The target is a DUF4304 domain-containing protein from Stenotrophomonas.

Target sequence: MTQATQSMLKTLTDAVAADFAAAGFVLKRGRHFERVSASGRTHRYTVGLSKQKGWYSLHLTLGLLDRGLMAGVNAVLEQALRDEAFDYPETWPPAVVESTIKARVSKQVVAELTDWRSLRDEAETLEAFNARFGIWLRTFDSLEEVPEWQAQLTASVTLSLEWFRSVDAVDWIEANTDYPALYLLRRRAAHDALQSRYQALLERAPHAQEVRLFHKHLSGFAG

Starting minibinder sequence: MTREELKSEIKSALHRADNDTFNEKTDAKDDGAPPETVEFYAQLHSIVEDFTHEMIEILDKFFSS

The predicted pose of the binder on its target:
Amino acid sequence: MTQATQSMLKTLTDAVAADFAAAGFVLKRGRHFERVSASGRTHRYTVGLSKQKGWYSLHLTLGLLDRGLMAGVNAVLEQALRDEAFDYPETWPPAVVESTIKARVSKQVVAELTDWRSLRDEAETLEAFNARFGIWLRTFDSLEEVPEWQAQLTASVTLSLEWFRSVDAVDWIEANTDYPALYLLRRRAAHDALQSRYQALLERAPHAQEVRLFHKHLSGFAG
Amino acid sequence: MTREELKSEIKSALHRADNDTFNEKTDAKDDGAPPETVEFYAQLHSIVEDFTHEMIEILDKFFSS
């Protein structure tokens, strides 16, 4: 990351830092604002910035993290990814296969948001939403090109706090996720719902081998 | 669907691809993946980022009022 890119990243994080501090967040590694909520889950707002050929792209990502839940989900996923039936490209060195598995099963994120349109008010047109918060959808050479960019970042804080409040619940996770939902249904012994949800996931995902193996190992899981 | 809604849908799809590849690259670096894995995701993100930028320029040019 260049000095110019690092300087712009700091400018962006500084613009939201006071608002997030007031809401109990701590800045980590210069780009992640995190807090632990009353449920024990972590709320994460991440500022990513990339530059190519004279322009920047802003990557604002919201995450709900649950270490305990994902430890269970990832234990089952690891069994699926290490199953002899799982087919990796023959050209991959074993070290690449191993690092891919480790990366997949170390993630604590239960839910993630990058498409901010889902957070607009019910009565708000897409045009009105993009006028007050469109920076997430554009490229720019400098922040001065973006009308009222500081106000747009302030709007992003408000939107993110509403999202965290709405998603930080087991019922929401069960209704709105894939592998964590299957794991939760198995854990509470909701076998008919588990089978139904599994079939729905298979129909949606033509990459069915992983899903089948996850379900196979979930069914044998003692947890 | 209005002309403005169509433009926004296309931009959102492009931005999601750019975000996803950026996040995969960044996660690989943060997780200490082997250099060849990080390089693969960096090259993938670079291709997607270039394509996204070119498409956004086209959309802004032909859909501007």

All structures and outcomes described here come from computational predictions of the binding interface, not from measurements.

## Candidate 1

What follows from changing phenylalanine 22 to tyrosine in the binder's first helix?

Prediction: The change is tolerated, with no clear gain. Both rings lie against the target's Gly48, Ser50 and His59, and tyrosine trades packing on Leu49 for a hydrogen bond to its backbone. The starting design remains the template, the best design so far, on which each change is made.

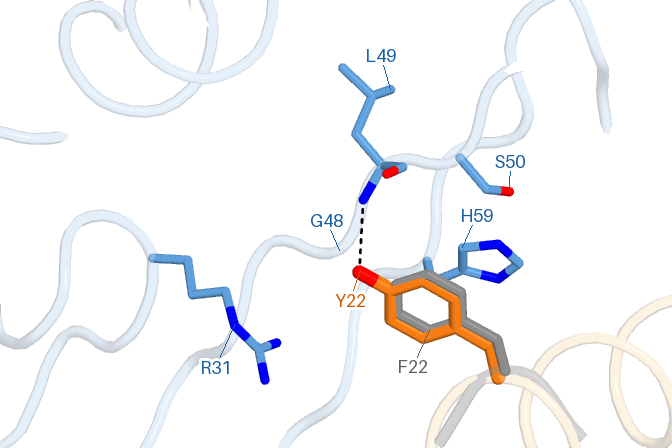
Phenylalanine 22 to tyrosine, with the old side chain gray, the new one orange and target residues, including Gly48, Leu49 and His59, blue. The close-ups each come from a single predicted structure, whose polar contacts are dashed; the text follows the consensus of the predictions, so the two can differ.

## Candidate 2

How does the binder fare with histidine 53 to tyrosine, in its second helix?

Prediction: Binding is predicted to stay about level, so the template is kept. Tyrosine gives up a hydrogen bond to target Trp55 but forms one to Ser57, and its larger ring touches Trp55, Ser57 and Thr139. Gain and loss may cancel.

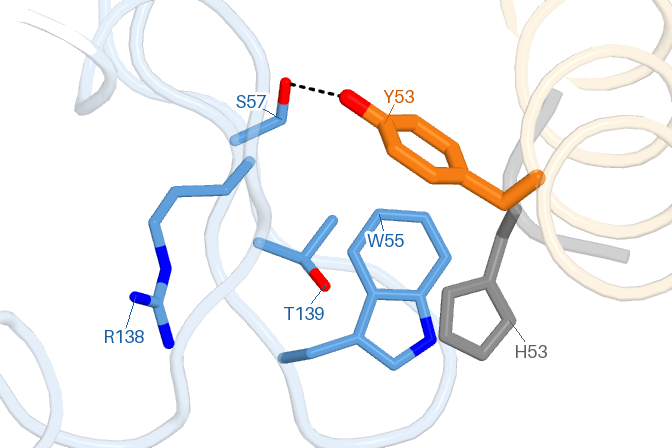
Histidine 53 to tyrosine, beside target Trp55, Ser57 and Thr139.

## Candidate 3

What is the effect of glutamate 49 to asparagine, also in the second helix?

Prediction: This change is predicted to strengthen binding greatly. Glutamate hydrogen-bonds to target Ser50 and rests against Gln52 and Trp55. The shorter, neutral asparagine keeps the Trp55 contact and hydrogen-bonds to both Gln52 and Ser57, suggesting a better fit to this polar patch.

Elsewhere, binder His45 and His53 gain hydrogen bonds to target Ser50 and Thr139 respectively, and binder Glu5 meets target Leu126, although binder Phe22 loses touch with Ser50. This candidate becomes the template.

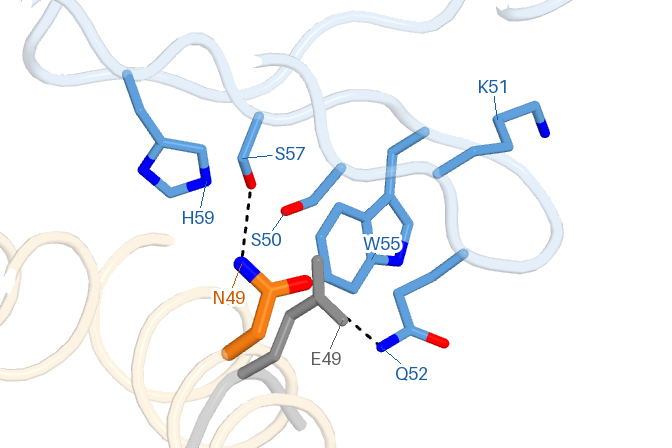
Glutamate 49 to asparagine, with target Ser50, Gln52, Trp55 and Ser57.

## Candidate 4

Back in the first helix, what does phenylalanine 22 to glutamate do?

Prediction: It is expected to be severely damaging, and Phe22 stays. The ring lies against target Gly48, Leu49 and His59, whereas the glutamate variant cannot be placed reliably on the target. Since tyrosine is tolerated, this surface probably favors an aromatic ring over a charged group.

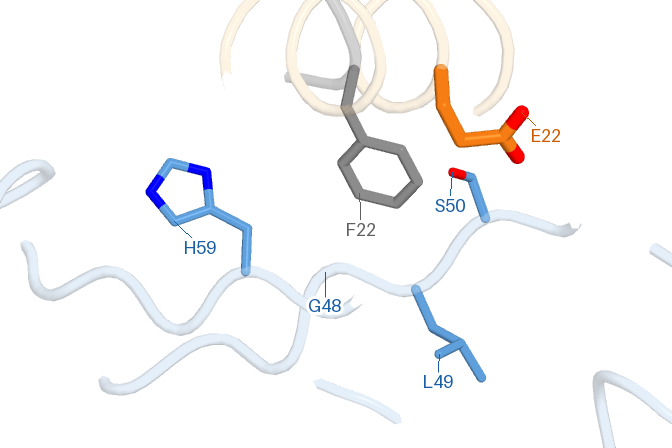
Phenylalanine 22 to glutamate, near target Gly48, Leu49 and His59.

## Candidate 5

How does the interface respond to histidine 15 to tyrosine, in the first helix?

Prediction: Modelled binding is sharply impaired, so the change is dropped. His15 hydrogen-bonds to the backbone of target Trp136 and nestles against Trp136 and Leu137. With tyrosine, no dependable binding arrangement emerges, perhaps because the bigger, rigid ring does not fit.

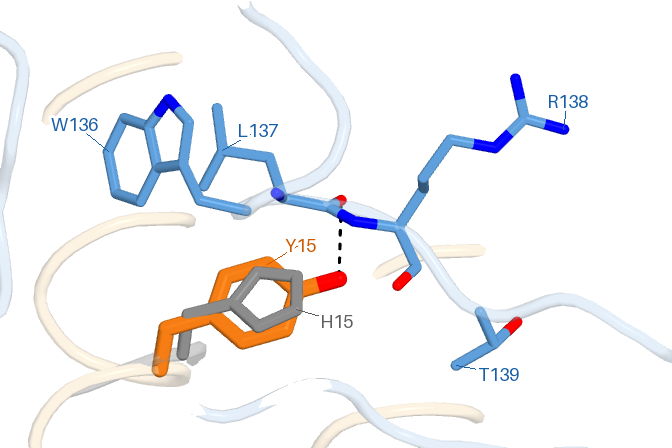
Histidine 15 to tyrosine, alongside target Trp136 and Leu137.

## Candidate 6

What comes of changing aspartate 27 to leucine, later in the first helix?

Prediction: Leucine is predicted to weaken binding greatly. Asp27 forms a salt bridge with target Lys107, which a nonpolar side chain cannot replace. That loss may explain why the variant has no convincing position on the target. The template keeps Asp27.

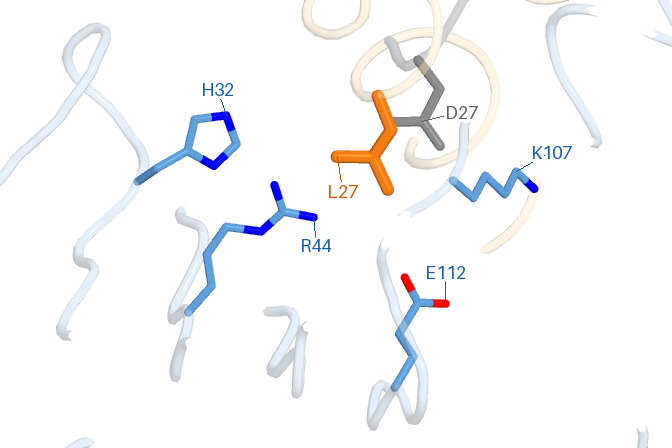
Aspartate 27 to leucine, with target His32, Arg44, Lys107 and Glu112.

## Candidate 7

Where does serine 12 to glutamate, in the first helix, leave the binder?

Prediction: The change is predicted to impair binding and is set aside. Serine hydrogen-bonds to target Arg117. Glutamate makes a salt bridge there and reaches Trp136, but also presses against the target's negative Asp115. Repulsion or crowding probably outweighs the new attraction.

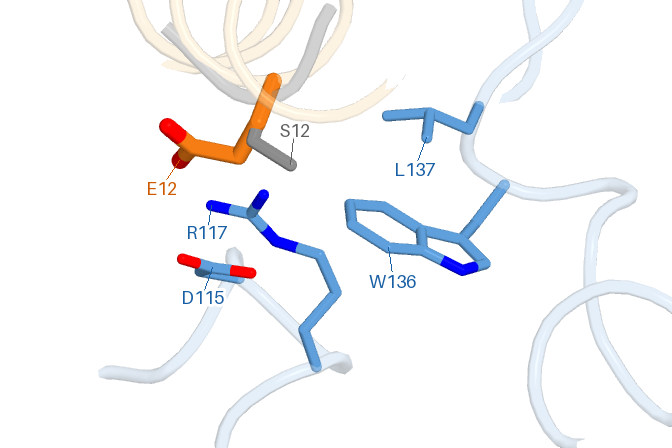
Serine 12 to glutamate, among target Asp115, Arg117 and Trp136.

## Candidate 8

What happens one position earlier, with lysine 11 to glycine?

Prediction: Weaker binding is expected, and Lys11 is retained. Lysine leans on target Leu137, while glycine, lacking a side chain, makes no lasting contact. Glycine also tends to destabilize helices, which could add to the cost.

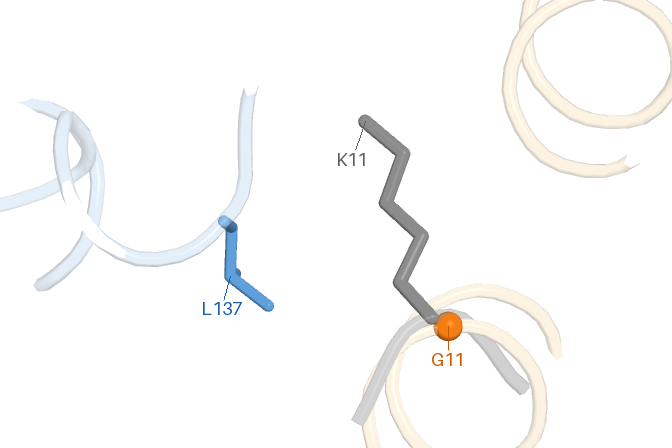
Lysine 11 to glycine, next to target Leu137.

## Candidate 9

Near the start of the first helix, what results from glutamate 4 to lysine?

Prediction: The charge reversal is predicted to be highly damaging. Glu4 sits near the like-charged target Glu127, and lysine turns that into a salt bridge, so the local contacts do not explain the result. Elsewhere, binder Glu5 and His45 lose their respective contacts with target Leu126 and Ser50, while binder Ser12 and Phe22 gain contacts with target Asp115 and Ser50. This rearrangement may be costly. Glu4 stays.

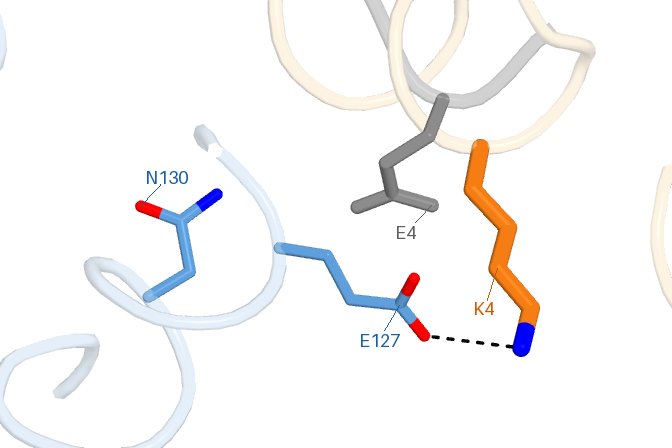
Glutamate 4 to lysine, with target Glu127 and Asn130.

## Candidate 10

How does aspartate 18 to asparagine, midway along the first helix, compare with the template?

Prediction: It is tolerated, but is not carried forward. These similarly sized side chains both touch target His59, so the charge seems dispensable here. Binder Ile56 also picks up a contact with target Arg138, without evident benefit.

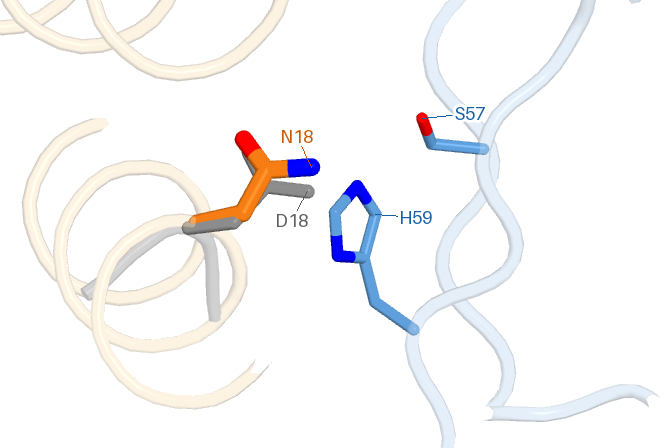
Aspartate 18 to asparagine, beside target Ser57 and His59.

## Candidate 11

What does histidine 15 to lysine do in the first helix?

Prediction: Lysine is predicted to improve binding. It preserves the packing against target Trp136 and Leu137, and replaces the hydrogen bond to the Trp136 backbone with bonds to Ser57 and the Leu58 backbone. A slender, flexible chain plausibly reaches partners that the rings of histidine and tyrosine cannot. Lys15 joins Asn49 in the template.

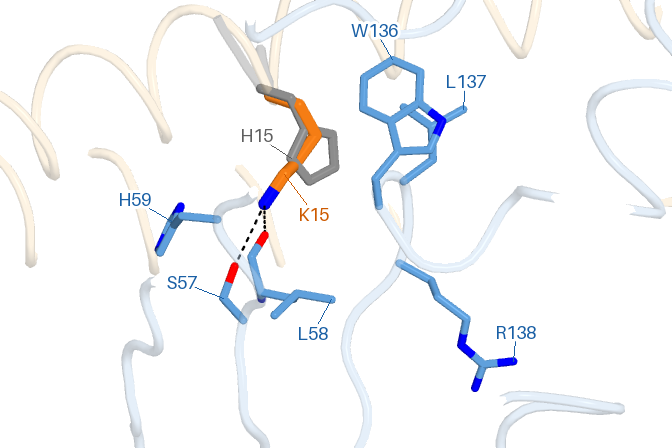
Histidine 15 to lysine, among target Ser57, Leu58, Trp136 and Leu137.

## Candidate 12

In the second helix, what follows from isoleucine 56 to phenylalanine?

Prediction: The change is predicted to be strongly advantageous. Isoleucine contacts target Arg138, whereas phenylalanine spans both Leu137 and Arg138. Its broad ring probably covers more nonpolar surface on this target loop. The template now carries Phe56 as well.

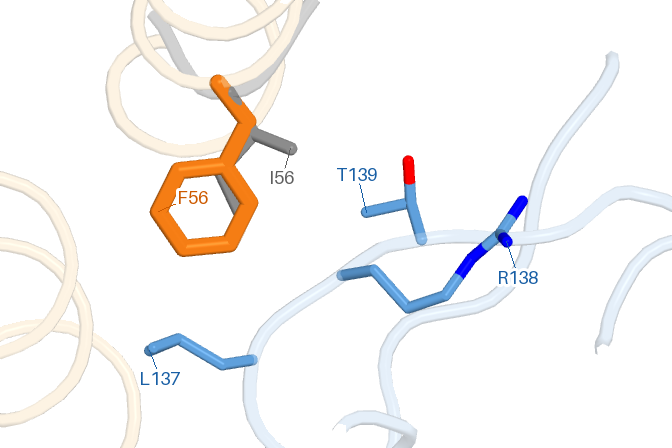
Isoleucine 56 to phenylalanine, with target Leu137, Arg138 and Thr139.

## Candidate 13

What is the outcome of glutamate 9 to aspartate, in the first helix?

Prediction: Computed binding is essentially unchanged, and Glu9 is kept. The shorter acid still forms the salt bridge with target Arg117, which suggests some freedom in side-chain length.

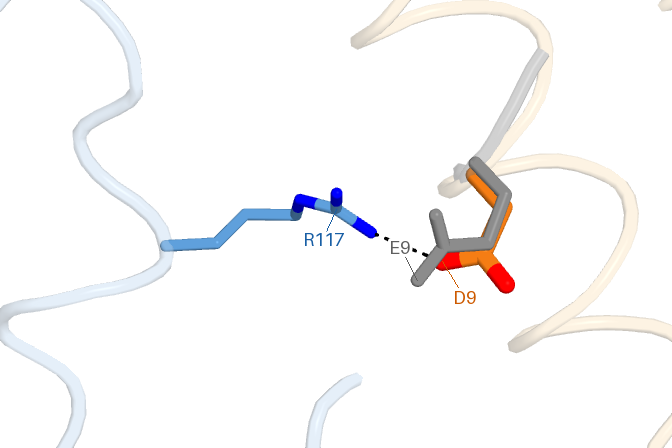
Glutamate 9 to aspartate, near target Arg117.

## Candidate 14

How does aspartate 31 to threonine, toward the end of the first helix, fare?

Prediction: Threonine is expected to be tolerated. Aspartate only grazes target Ala103, while threonine sits more fully against it, and binder Asp27 gains packing on target Lys107. These contacts seem to add little, and the template stands.

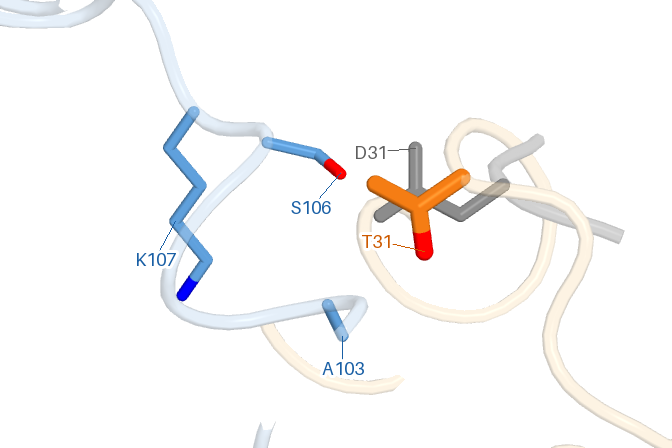
Aspartate 31 to threonine, alongside target Ala103, Ser106 and Lys107.

## Candidate 15

With Lys15, Asn49 and Phe56 in the binder, what does histidine 53 to tyrosine do?

Prediction: Here it is predicted to weaken binding markedly, so His53 stays. Histidine now hydrogen-bonds to both target Trp55 and Thr139. Tyrosine touches these residues, plus Ser57 and Arg138, but hydrogen-bonds to none. Binder Glu4 and Lys11 also lose hydrogen bonds, and Glu5 its packing, though Ser8 and Thr37 gain contacts.

The same change is tolerated in the starting design, possibly because histidine has less to lose there and tyrosine finds a compensating bond. A change's effect can depend on the rest of the binder.

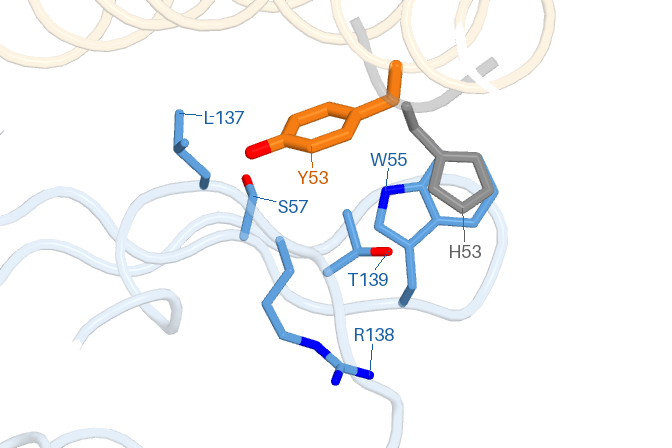
Histidine 53 to tyrosine, with target Trp55, Ser57, Arg138 and Thr139.

## Candidate 16

Early in the first helix, what comes of glutamate 5 to glutamine?

Prediction: Little difference in binding is expected. Glutamate rests on target Leu126, which glutamine merely brushes, but binder Glu4 and Ser8 gain contacts with that leucine and may compensate. The template retains Glu5.

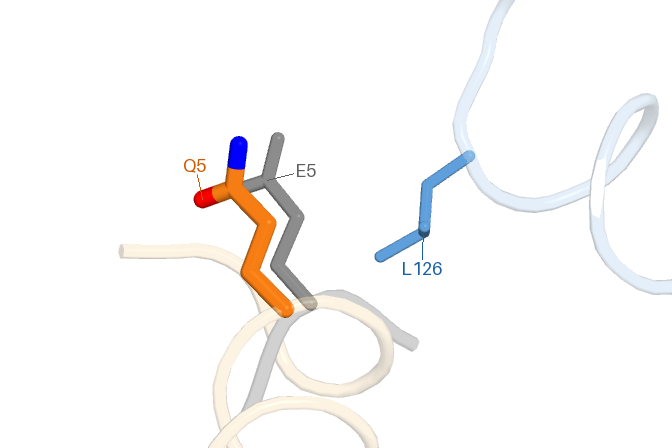
Glutamate 5 to glutamine, next to target Leu126.

## Candidate 17

What happens with asparagine 49 to aspartate, in the second helix?

Prediction: The change is tolerated, and Asn49 remains. Aspartate keeps the hydrogen bonds to target Gln52 and Ser57 and the contact with Trp55, while binder Asp31 gains a salt bridge to target Lys107. Because aspartate shares the original glutamate's charge, length probably matters more than charge here.

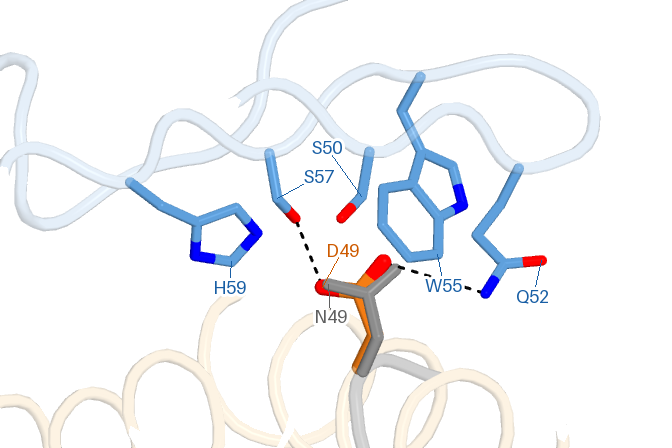
Asparagine 49 to aspartate, among target Gln52, Trp55 and Ser57.

## Candidate 18

How does the binder respond to lysine 11 to glutamine, in the first helix?

Prediction: Glutamine is predicted to be damaging and is not adopted. In this template, Lys11 both lies against target Leu137 and hydrogen-bonds to its backbone. Glutamine keeps only the packing, and binder Glu4 loses its hydrogen bond to target Asn130. The shorter side chain may be unable to reach the backbone.

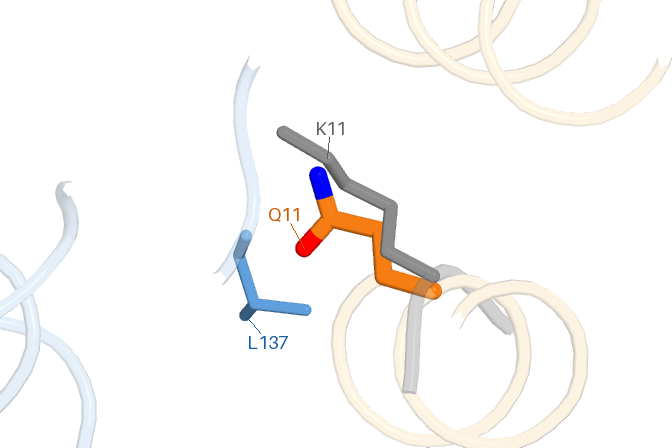
Lysine 11 to glutamine, beside target Leu137.

## The best design and what the target favors

The best design combines glutamate 49 to asparagine, histidine 15 to lysine and isoleucine 56 to phenylalanine. Its interface is modelled with confidence, and it is predicted to bind far better than the starting design.

Final sequence: MTREELKSEIKSALKRADNDTFNEKTDAKDDGAPPETVEFYAQLHSIVNDFTHEMFEILDKFFSS

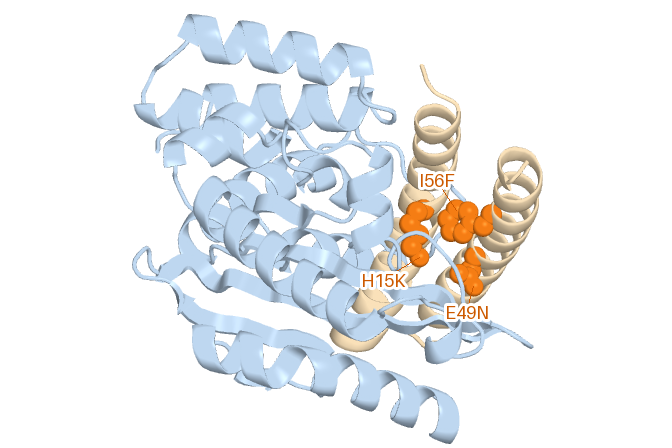
The final complex, with the target pale blue, the binder pale orange and the changed side chains Lys15, Asn49 and Phe56 as orange spheres.

On the binder's second helix, the predictions favor a short hydrogen-bonding residue, asparagine or aspartate, at 49 for target Gln52 and Ser57. They also favor histidine at 53 for Trp55 and Thr139, and phenylalanine at 56 over Leu137 and Arg138.

On the first helix, they favor lysines at 11 and 15 that reach the target's backbone, a small polar serine at 12, an aromatic ring at 22 and aspartate at 27 opposite target Lys107. Either acid serves at 9, and positions 5, 18 and 31 accept the neutral polar replacements tried.

The predictions argue against tyrosine at 15 or, in the final setting, at 53, as well as glutamate at 12 or 22, leucine at 27, and glycine or glutamine at 11. They also disfavor lysine at 4, despite the salt bridge it forms.